# Mutations in an antibody Fv modelled against CopZ

The starting design was an antibody Fv that met a helix, a strand and neighbouring loops of CopZ, a copper chaperone from Actinomycetes. All structures here were predicted, and the binding outcomes were computed from their interfaces rather than measured.

Target: MSTTNLHVQGLTCNHCVMTVTKAVAAVPGVSAVSIDLVPHGTSTVHVDGDEAQAADVTAAITAAGYSVTD

Starting design: VH: QVQLVQSGAEVRKPGASVTVSCKTSGYTYKDYLLVWVRQAPGQGLEWMGVIDRDIDFSYFAQKFKGRVTLTRDTSTSTVFMELSSLRSDDTAIYYCARFLVEEEGDEYYFRIDFWGQGTLVTVSS VL: DIVMTQSPLSLPVTPGEAASISCRSSQSLLQRNGKNLLDWYLQKPGQSPQLLIYLASERHTGVPHRFSGSGSGTEFTLKISRVEAEDVGVYYCMQAYQGITFGQGTKVEIK

The predicted pose of the binder on its target:
């Protein structure tokens, strides 16, 4: 079982959480999404899925308008 | 007809865990999440977390992170809330409630539009 | 966290009298499109809470027109034009902009 943790900037509110969640959930292989919201800081997006590629998840978050840092 | 039916009252000792279930029916689940809110005796309302019934998505209030687990069983349309490492100040009525996520234009709006009947959890030695 | 502060915390009223409850948030609840993520709930004695007003001013289905909401940004008001006996209970404001936070509640009771 693989869990990917991504550090995301710009998550400030429930709208942002829903936008990122829907984008990540659409990535093939994702089975679970959990978000540790830190408004105006670095939030952590926890993504489960053995077949989910971290690069695809990163691309989905970036396409939704949010920055992924490492 | 919308129904959110919760499991019955529970009594636990400090240090134990408790699980409260919430069985949903009577509505199309698209655009709805479930929220958990508790109310200590004589106190106000306190949000605990959110879970999506279809995708295993969850989002927790900071106060409860690490102690609350939300899970679902889609075959029975039931969501479970587990609170661990119980303390006496966890004595409360625990509610599940329907959280509408309404999309209009490119914005999301949120409201709790239906509440379960509540489950009393008593933590005492 | 967004802190929600209600006043008054206790509001004894005479039936037929108007009532007004204030709610203030520690930060703005106004979204880009001009809507405020501020809701009002009533918890009648022995019952679960029920939705009254959403988006600061919209009445939920079935809510009597004597209930009205107003305000924007950080300051909001719930008004009951003529209080009836069935309106007793605790009123809560709630923000759903960032997480979910409830005000402390305002207990409305007949005097």
């Amino acid at each position: 079982m693989s869990t990917t943790n991504l550090h995301v900037q710009g998550l400030t509110c429930n709208h942002c959480v829903m936008t990122v969640t829907k984008a990540v959930a659409a990535v093939p292989g994702v089975s679970a999404v959990s978000i540790d919201l830190v408004p105006h800081g670095t939030s952590t997006v926890h993504v489960d899925g053995d077949e989910a590629q971290a690069a695809d998840v990163t691309a989905a978050i970036t396409a939704a308008g949010y920055s992924v840092t490492d | 007809q919308v129904q959110l039916v919760q499991s019955g009252a529970e009594v636990r000792k400090p240090g134990a865990s408790v699980t409260v279930s919430c069985k949903t029916s009577g509505y199309t689940y698209k655009d709805y999440l479930l929220v958990w809110v508790r109310q200590a005796p004589g106190q106000g309302l306190e949000w605990m977390g959110v879970i999506d019934r279809d995708i295993d998505f969850s989002y927790f209030a900071q106060k409860f992170k690490g102690r609350v687990t939300l899970t679902r069983d889609t075959s029975t349309s039931t969501v479970f809330m587990e609170l661990s490492s119980l303390r006496s100040d966890d004595t409360a009525i625990y509610y599940c409630a329907r959280f509408l996520v309404e999309e209009e234009g490119d914005e999301y709006y949120f409201r709790i539009d239906f509440w379960g009947q509540g489950t009393l959890v008593t933590v005492s030695s | 966290d967004i802190v929600m502060t209600q006043s008054p915390l206790s509001l004894p009223v005479t039936p037929g009298e108007a009532a007004s409850i204030s709610c203030r948030s520690s930060q703005s609840l106004l979204q880009r499109n001009g809507k405020n993520l501020l809701d009002w709930y009533l918890q009648k004695p022995g019952q679960s809470p029920q939705l009254l007003i959403y988006l600061a001013s919209e009445r939920h289905t079935g809510v009597p027109h004597r209930f009205s909401g107003s305000g924007s940004g950080t300051e909001f008001t719930l008004k009951i034009s003529r209080v009836e006996a069935e309106d007793v209970g605790v009123y809560y404001c709630m923000q759903a902009y960032q997480g979910i936070t409830f005000g402390q509640g305002t207990k409305v009771e007949i005097k």

Numbering is sequential along each chain. Binder residues are labelled heavy or light, and all others belong to CopZ.

In CDR-H2, heavy D56 and S58 formed backbone hydrogen bonds with the strand at V33 and I35, while heavy F57 and Y59 packed against V17 and its neighbours. In CDR-H3, heavy V101, Y108 and F110 surrounded M18 on the helix. CDR-L3 held N14 through backbone hydrogen bonds.

## Heavy F57I and heavy E107Y

With heavy F57I and E107Y, predicted binding was far weaker than at the start. Heavy F57 had rested against V17, T21 and V33, whereas heavy E107 only grazed H15. The mutant could not be placed reliably, so its contacts offered no explanation.

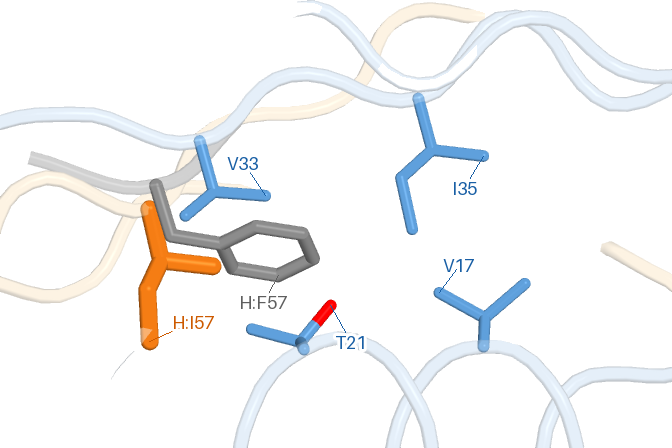
Heavy F57I, overlaid on the earlier pose near V17, T21 and V33, with the old side chain gray, the new one orange and target residues blue. The close-ups each come from a single predicted structure, whose polar contacts are dashed; some don't hold up in repeat predictions, and the text doesn't count them.

## Heavy I55L and heavy F57A

Heavy I55L with F57A was predicted to bind better than the starting design. Heavy L55 kept the A25 contact and added K22, while heavy A57 only brushed T21 and V33. Heavy F60 gained backbone hydrogen bonds to I35 and L37. Removing the ring may have let the strands pair further, although neither mutation was tested alone. Both were carried forward.

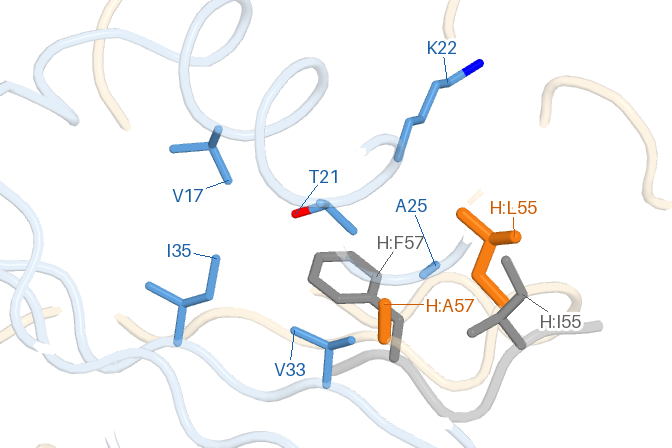
Heavy F57A and I55L beside T21, K22, A25 and V33.

## Heavy S58E and heavy E107D

Heavy S58E with E107D came out behind the best design so far in the prediction. Heavy E58 kept the backbone bond to V33 but lost that to I35, and both heavy F60 bonds disappeared. Heavy D107, like the glutamate, hardly met H15. The shortened strand pairing was a plausible cause.

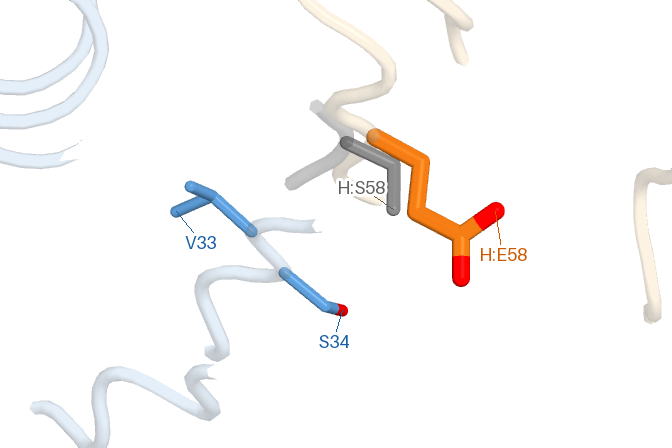
Heavy S58E beside V33 and S34.

## Light Q98L

Light Q98L was predicted to be neutral. The CDR-L3 glutamine had lain against T12 and P39, and leucine added C13, L37 and H40. Heavy Y59 lost its own L37 contact, however, which may have offset the wider hydrophobic packing. Glutamine was retained.

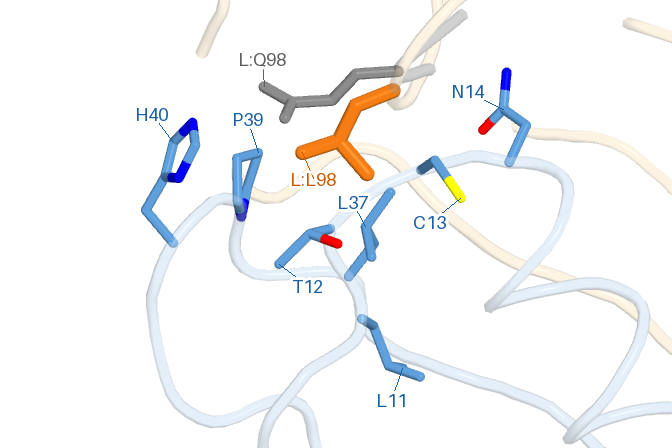
Light Q98L among T12, C13, L37, P39 and H40.

## Heavy V101G and light G99S

The mutant carrying heavy V101G and light G99S was less likely to bind, by the model. Glycine gave up the packing of heavy V101 on M18, while light S99 preserved the backbone bond to N14. New contacts, including one from heavy L33 to M18, apparently did not compensate, though either mutation could have been responsible.

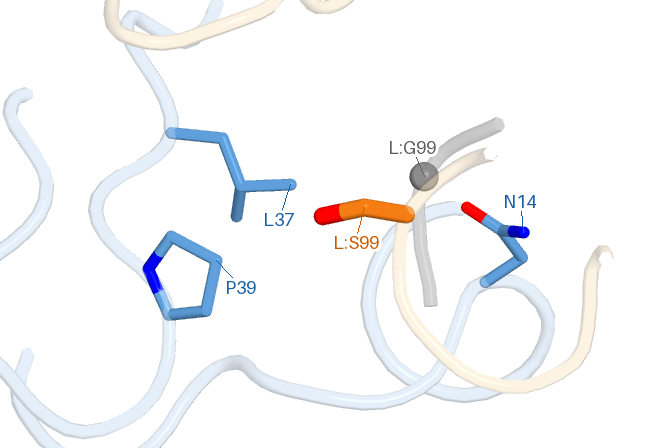
Light G99S near N14, L37 and P39.

## Heavy E107L

Heavy E107L was predicted to be strongly deleterious. The glutamate had sat at the fringe of H15, but the leucine packed on A32 and S34 in a different binding pose. An exposed hydrophobic side chain may have favored this alternative arrangement.

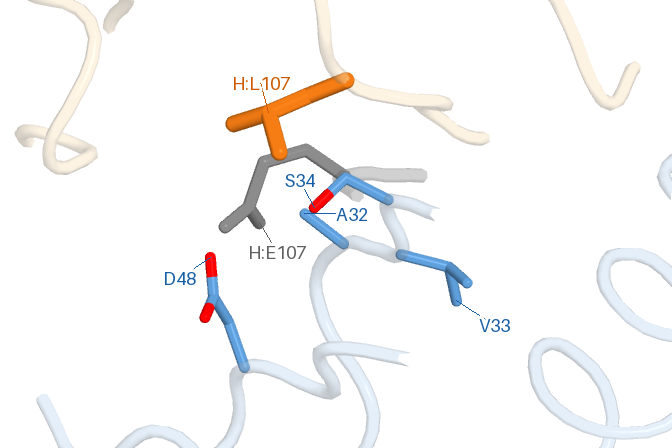
Heavy E107L near A32 and S34, with the earlier binder overlaid on the new pose.

## Heavy D56N

Predicted binding was stronger with heavy D56N. Asparagine kept the A32 packing and V33 backbone bond, and added a hydrogen bond to the backbone of S31. An amide can donate to a backbone carbonyl where a charged aspartate cannot, which probably explained the gain. Heavy Y108 also formed a hydrogen bond with K22. This mutant became the best design so far.

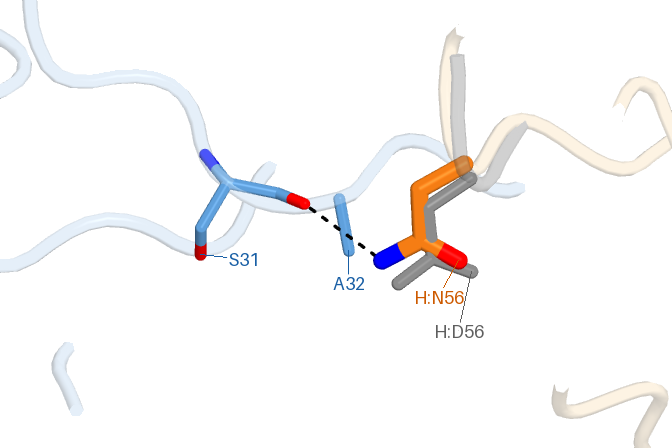
Heavy D56N beside S31 and A32.

## Heavy E107Q and light G99R

Combining heavy E107Q with light G99R made the design much less likely to bind, by the model. Heavy Q107 remained marginal to H15. Light R99 kept the N14 backbone bond, hydrogen-bonded to the L37 backbone and packed on L37 and P39. These added contacts did not explain the decline.

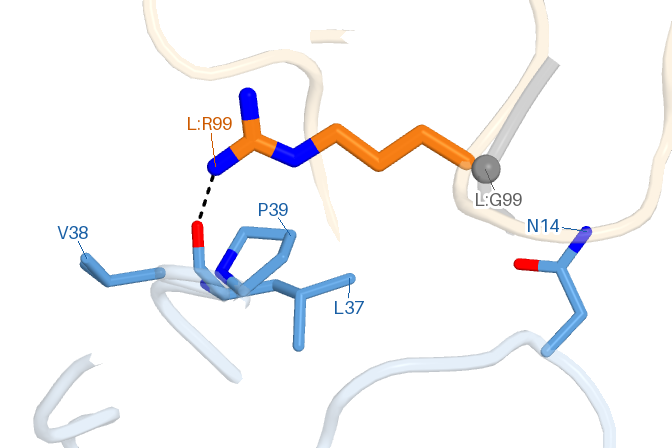
Light G99R near N14, L37 and P39.

## Heavy Y108D and light Y97F

Heavy Y108D with light Y97F came out ahead in the prediction. Heavy Y108 had contacted H15, M18 and K22, whereas aspartate concentrated on H15, packing against it and forming a hydrogen bond. A carboxylate is a good acceptor for a histidine ring. Light F97 kept the N14 backbone bond and added packing on C13. Both mutations were carried forward.

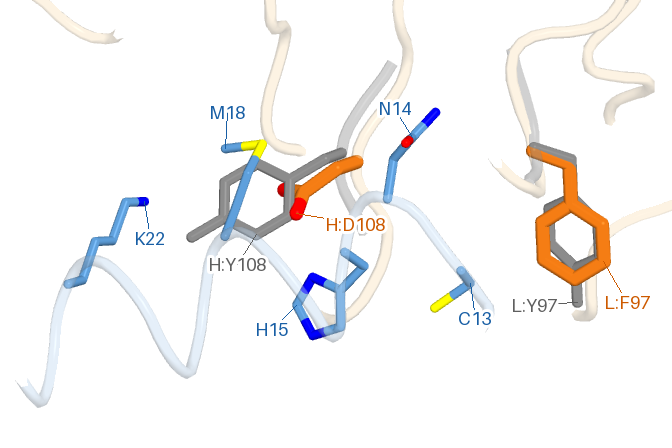
Heavy Y108D and light Y97F with C13, N14, H15, M18 and K22.

## Heavy N56T

Heavy N56T was predicted to bind far worse than the best design so far. Threonine kept the A32 and V33 contacts but lost the hydrogen bond to S31, perhaps because its hydroxyl could not reach. Aspartate had also lacked this bond, consistent with a preference for the amide.

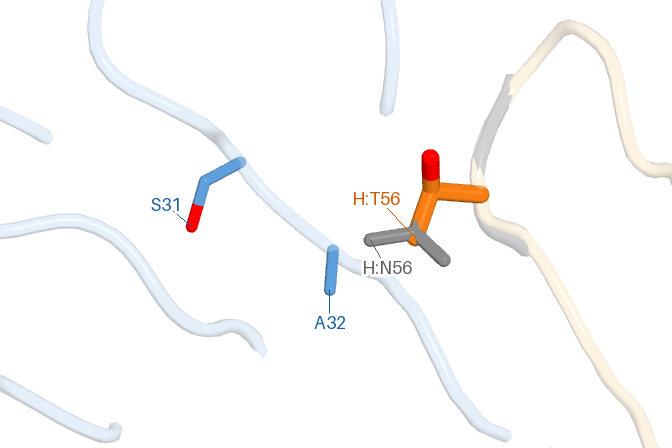
Heavy N56T beside S31 and A32.

## Heavy E107L on the updated design

In this background, heavy E107L left predicted binding about the same and was not kept. Neither glutamate nor leucine contacted the target consistently. The contrast with the earlier mutant suggested that the intervening mutations had made the pose harder to displace.

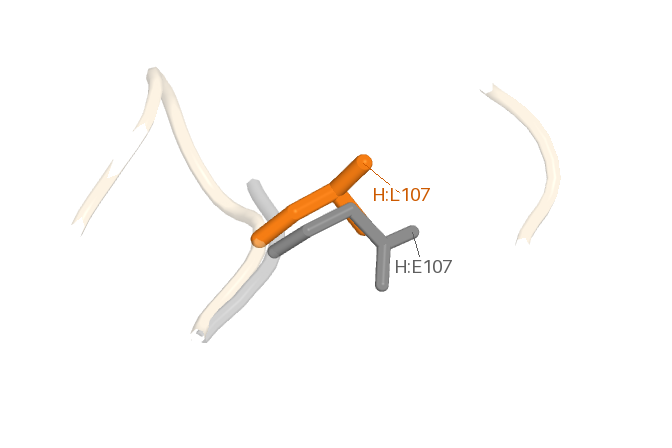
Heavy E107L, with no target residue close enough to draw.

## Light F97Y

The reversion light F97Y was neutral in the prediction. Both rings packed on C13 and both backbones bonded to N14, so the hydroxyl seemed unimportant. This pointed to heavy Y108D as the source of the earlier paired gain. Phenylalanine stayed.

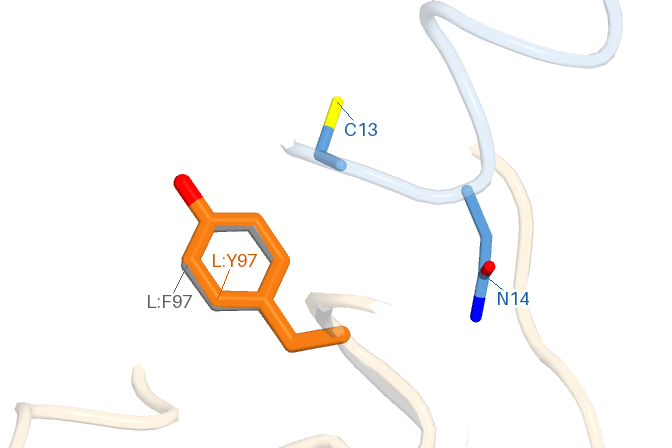
Light F97Y beside C13 and N14.

## Heavy Y59R and heavy D108Y

Predicted binding was weaker with heavy Y59R and D108Y. Heavy R59 touched V17 but no longer L37, and a charged side chain probably suited this hydrophobic patch poorly. Heavy Y108 regained M18 but lost the hydrogen bond to H15. The salt bridge from heavy E103 to K22 also disappeared. Either mutation could have contributed.

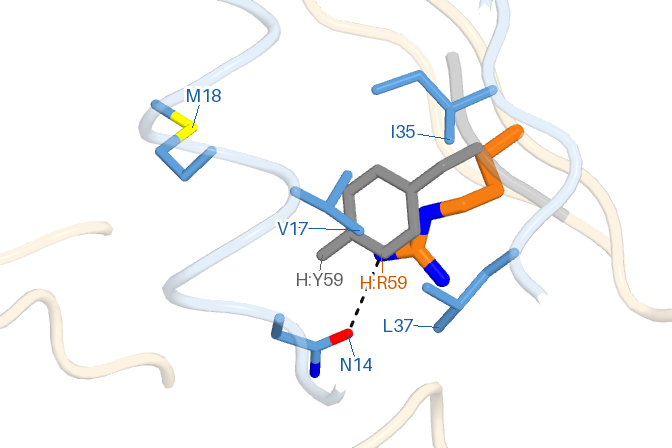
Heavy Y59R near V17, I35 and L37.

## Heavy D54K and light F97Y

Heavy D54K with light F97Y was about as likely to bind as the best design so far, by the model. Heavy position 54 made no lasting target contact with either charge, and light Y97 again matched the phenylalanine's contacts. Neither was adopted.

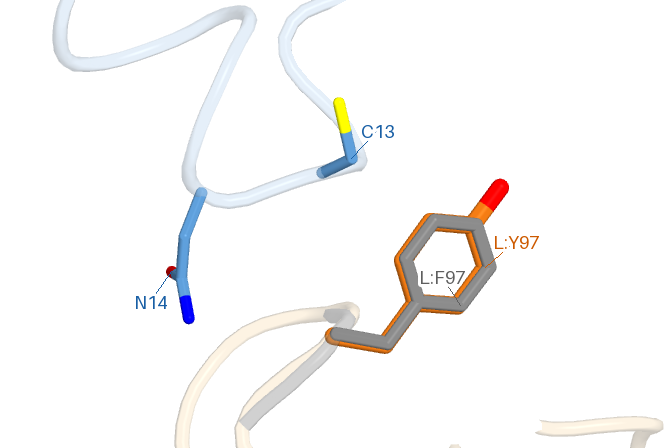
Light F97Y next to C13 and N14.

## Heavy L33V and heavy Y59N

Heavy L33V with Y59N fell far behind in the prediction. In CDR-H1, heavy V33 lost the leucine's faint contact with M18. Heavy N59 only skimmed V17 and I35, where tyrosine had packed on V17 and L37, and both heavy F60 backbone bonds vanished. The ring may have supported the strand pairing, although its role was not isolated.

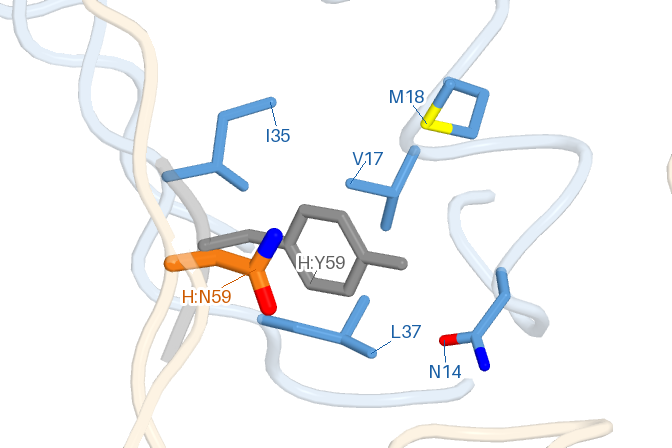
Heavy Y59N near V17, I35 and L37.

## Heavy D106G and heavy F110L

Heavy D106G with F110L was predicted to bind about equally well. Heavy G106 gave up a marginal H15 contact, and heavy L110 packed on N14 and M18 as phenylalanine had, suggesting that an aliphatic side chain sufficed. The pair was not kept.

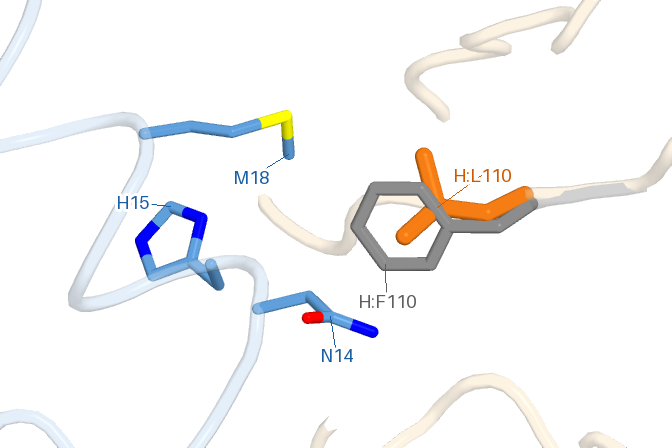
Heavy F110L beside N14, H15 and M18.

## Heavy D106G

Alone, heavy D106G made no appreciable difference to predicted binding and was not kept. As in the double mutant, both the faint H15 contact and the salt bridge from heavy E103 to K22 were lost, so neither appeared essential. By comparison, heavy F110L also appeared neutral.

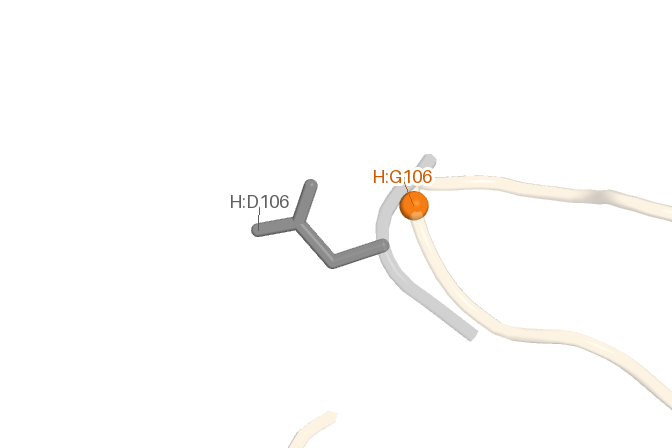
Heavy D106G, with no target residue close enough to draw.

## The resulting design

The best design overall carried heavy I55L, D56N, F57A and Y108D, with light Y97F. It was predicted to bind far better than the start, through a confidently modelled interface.

Final design: VH: QVQLVQSGAEVRKPGASVTVSCKTSGYTYKDYLLVWVRQAPGQGLEWMGVIDRDLNASYFAQKFKGRVTLTRDTSTSTVFMELSSLRSDDTAIYYCARFLVEEEGDEDYFRIDFWGQGTLVTVSS VL: DIVMTQSPLSLPVTPGEAASISCRSSQSLLQRNGKNLLDWYLQKPGQSPQLLIYLASERHTGVPHRFSGSGSGTEFTLKISRVEAEDVGVYYCMQAFQGITFGQGTKVEIK

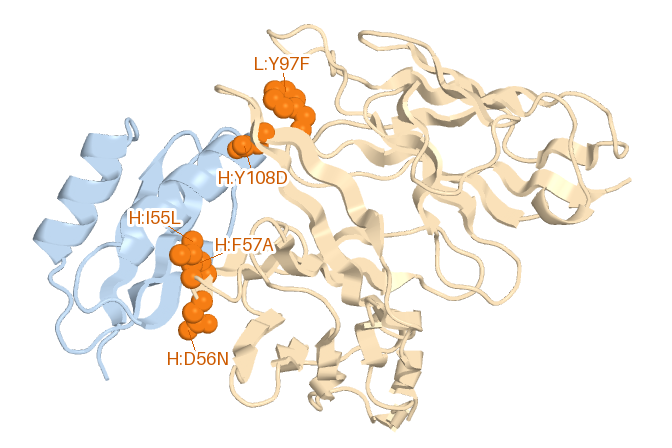
The final complex, with the target pale blue, the binder pale orange and side chains that differ from the start as orange spheres.

## What CopZ wants from a binder

The predictions favored extended backbone pairing of heavy N56, S58 and F60 with V33, I35 and L37. Asparagine was preferred at heavy 56, where it reached the S31 backbone. Leucine at heavy 55 and alanine at heavy 57 succeeded as a pair against the helix, and tyrosine at heavy 59 covered V17 and L37.

Along the helix, the model favored aspartate at heavy 108 for H15, with hydrophobic packing on M18 from valine at heavy 101 and phenylalanine or leucine at heavy 110. CDR-L3 held N14 through its backbone, with either phenylalanine or tyrosine at light 97.

The predictions argued against threonine at heavy 56 and, from paired mutations only, against glutamate at heavy 58, arginine or asparagine at heavy 59, glycine at heavy 101 and replacing light G99. Changes at heavy 107 were risky in earlier backgrounds despite its slight contact. Extra contacts alone did not ensure stronger predicted binding.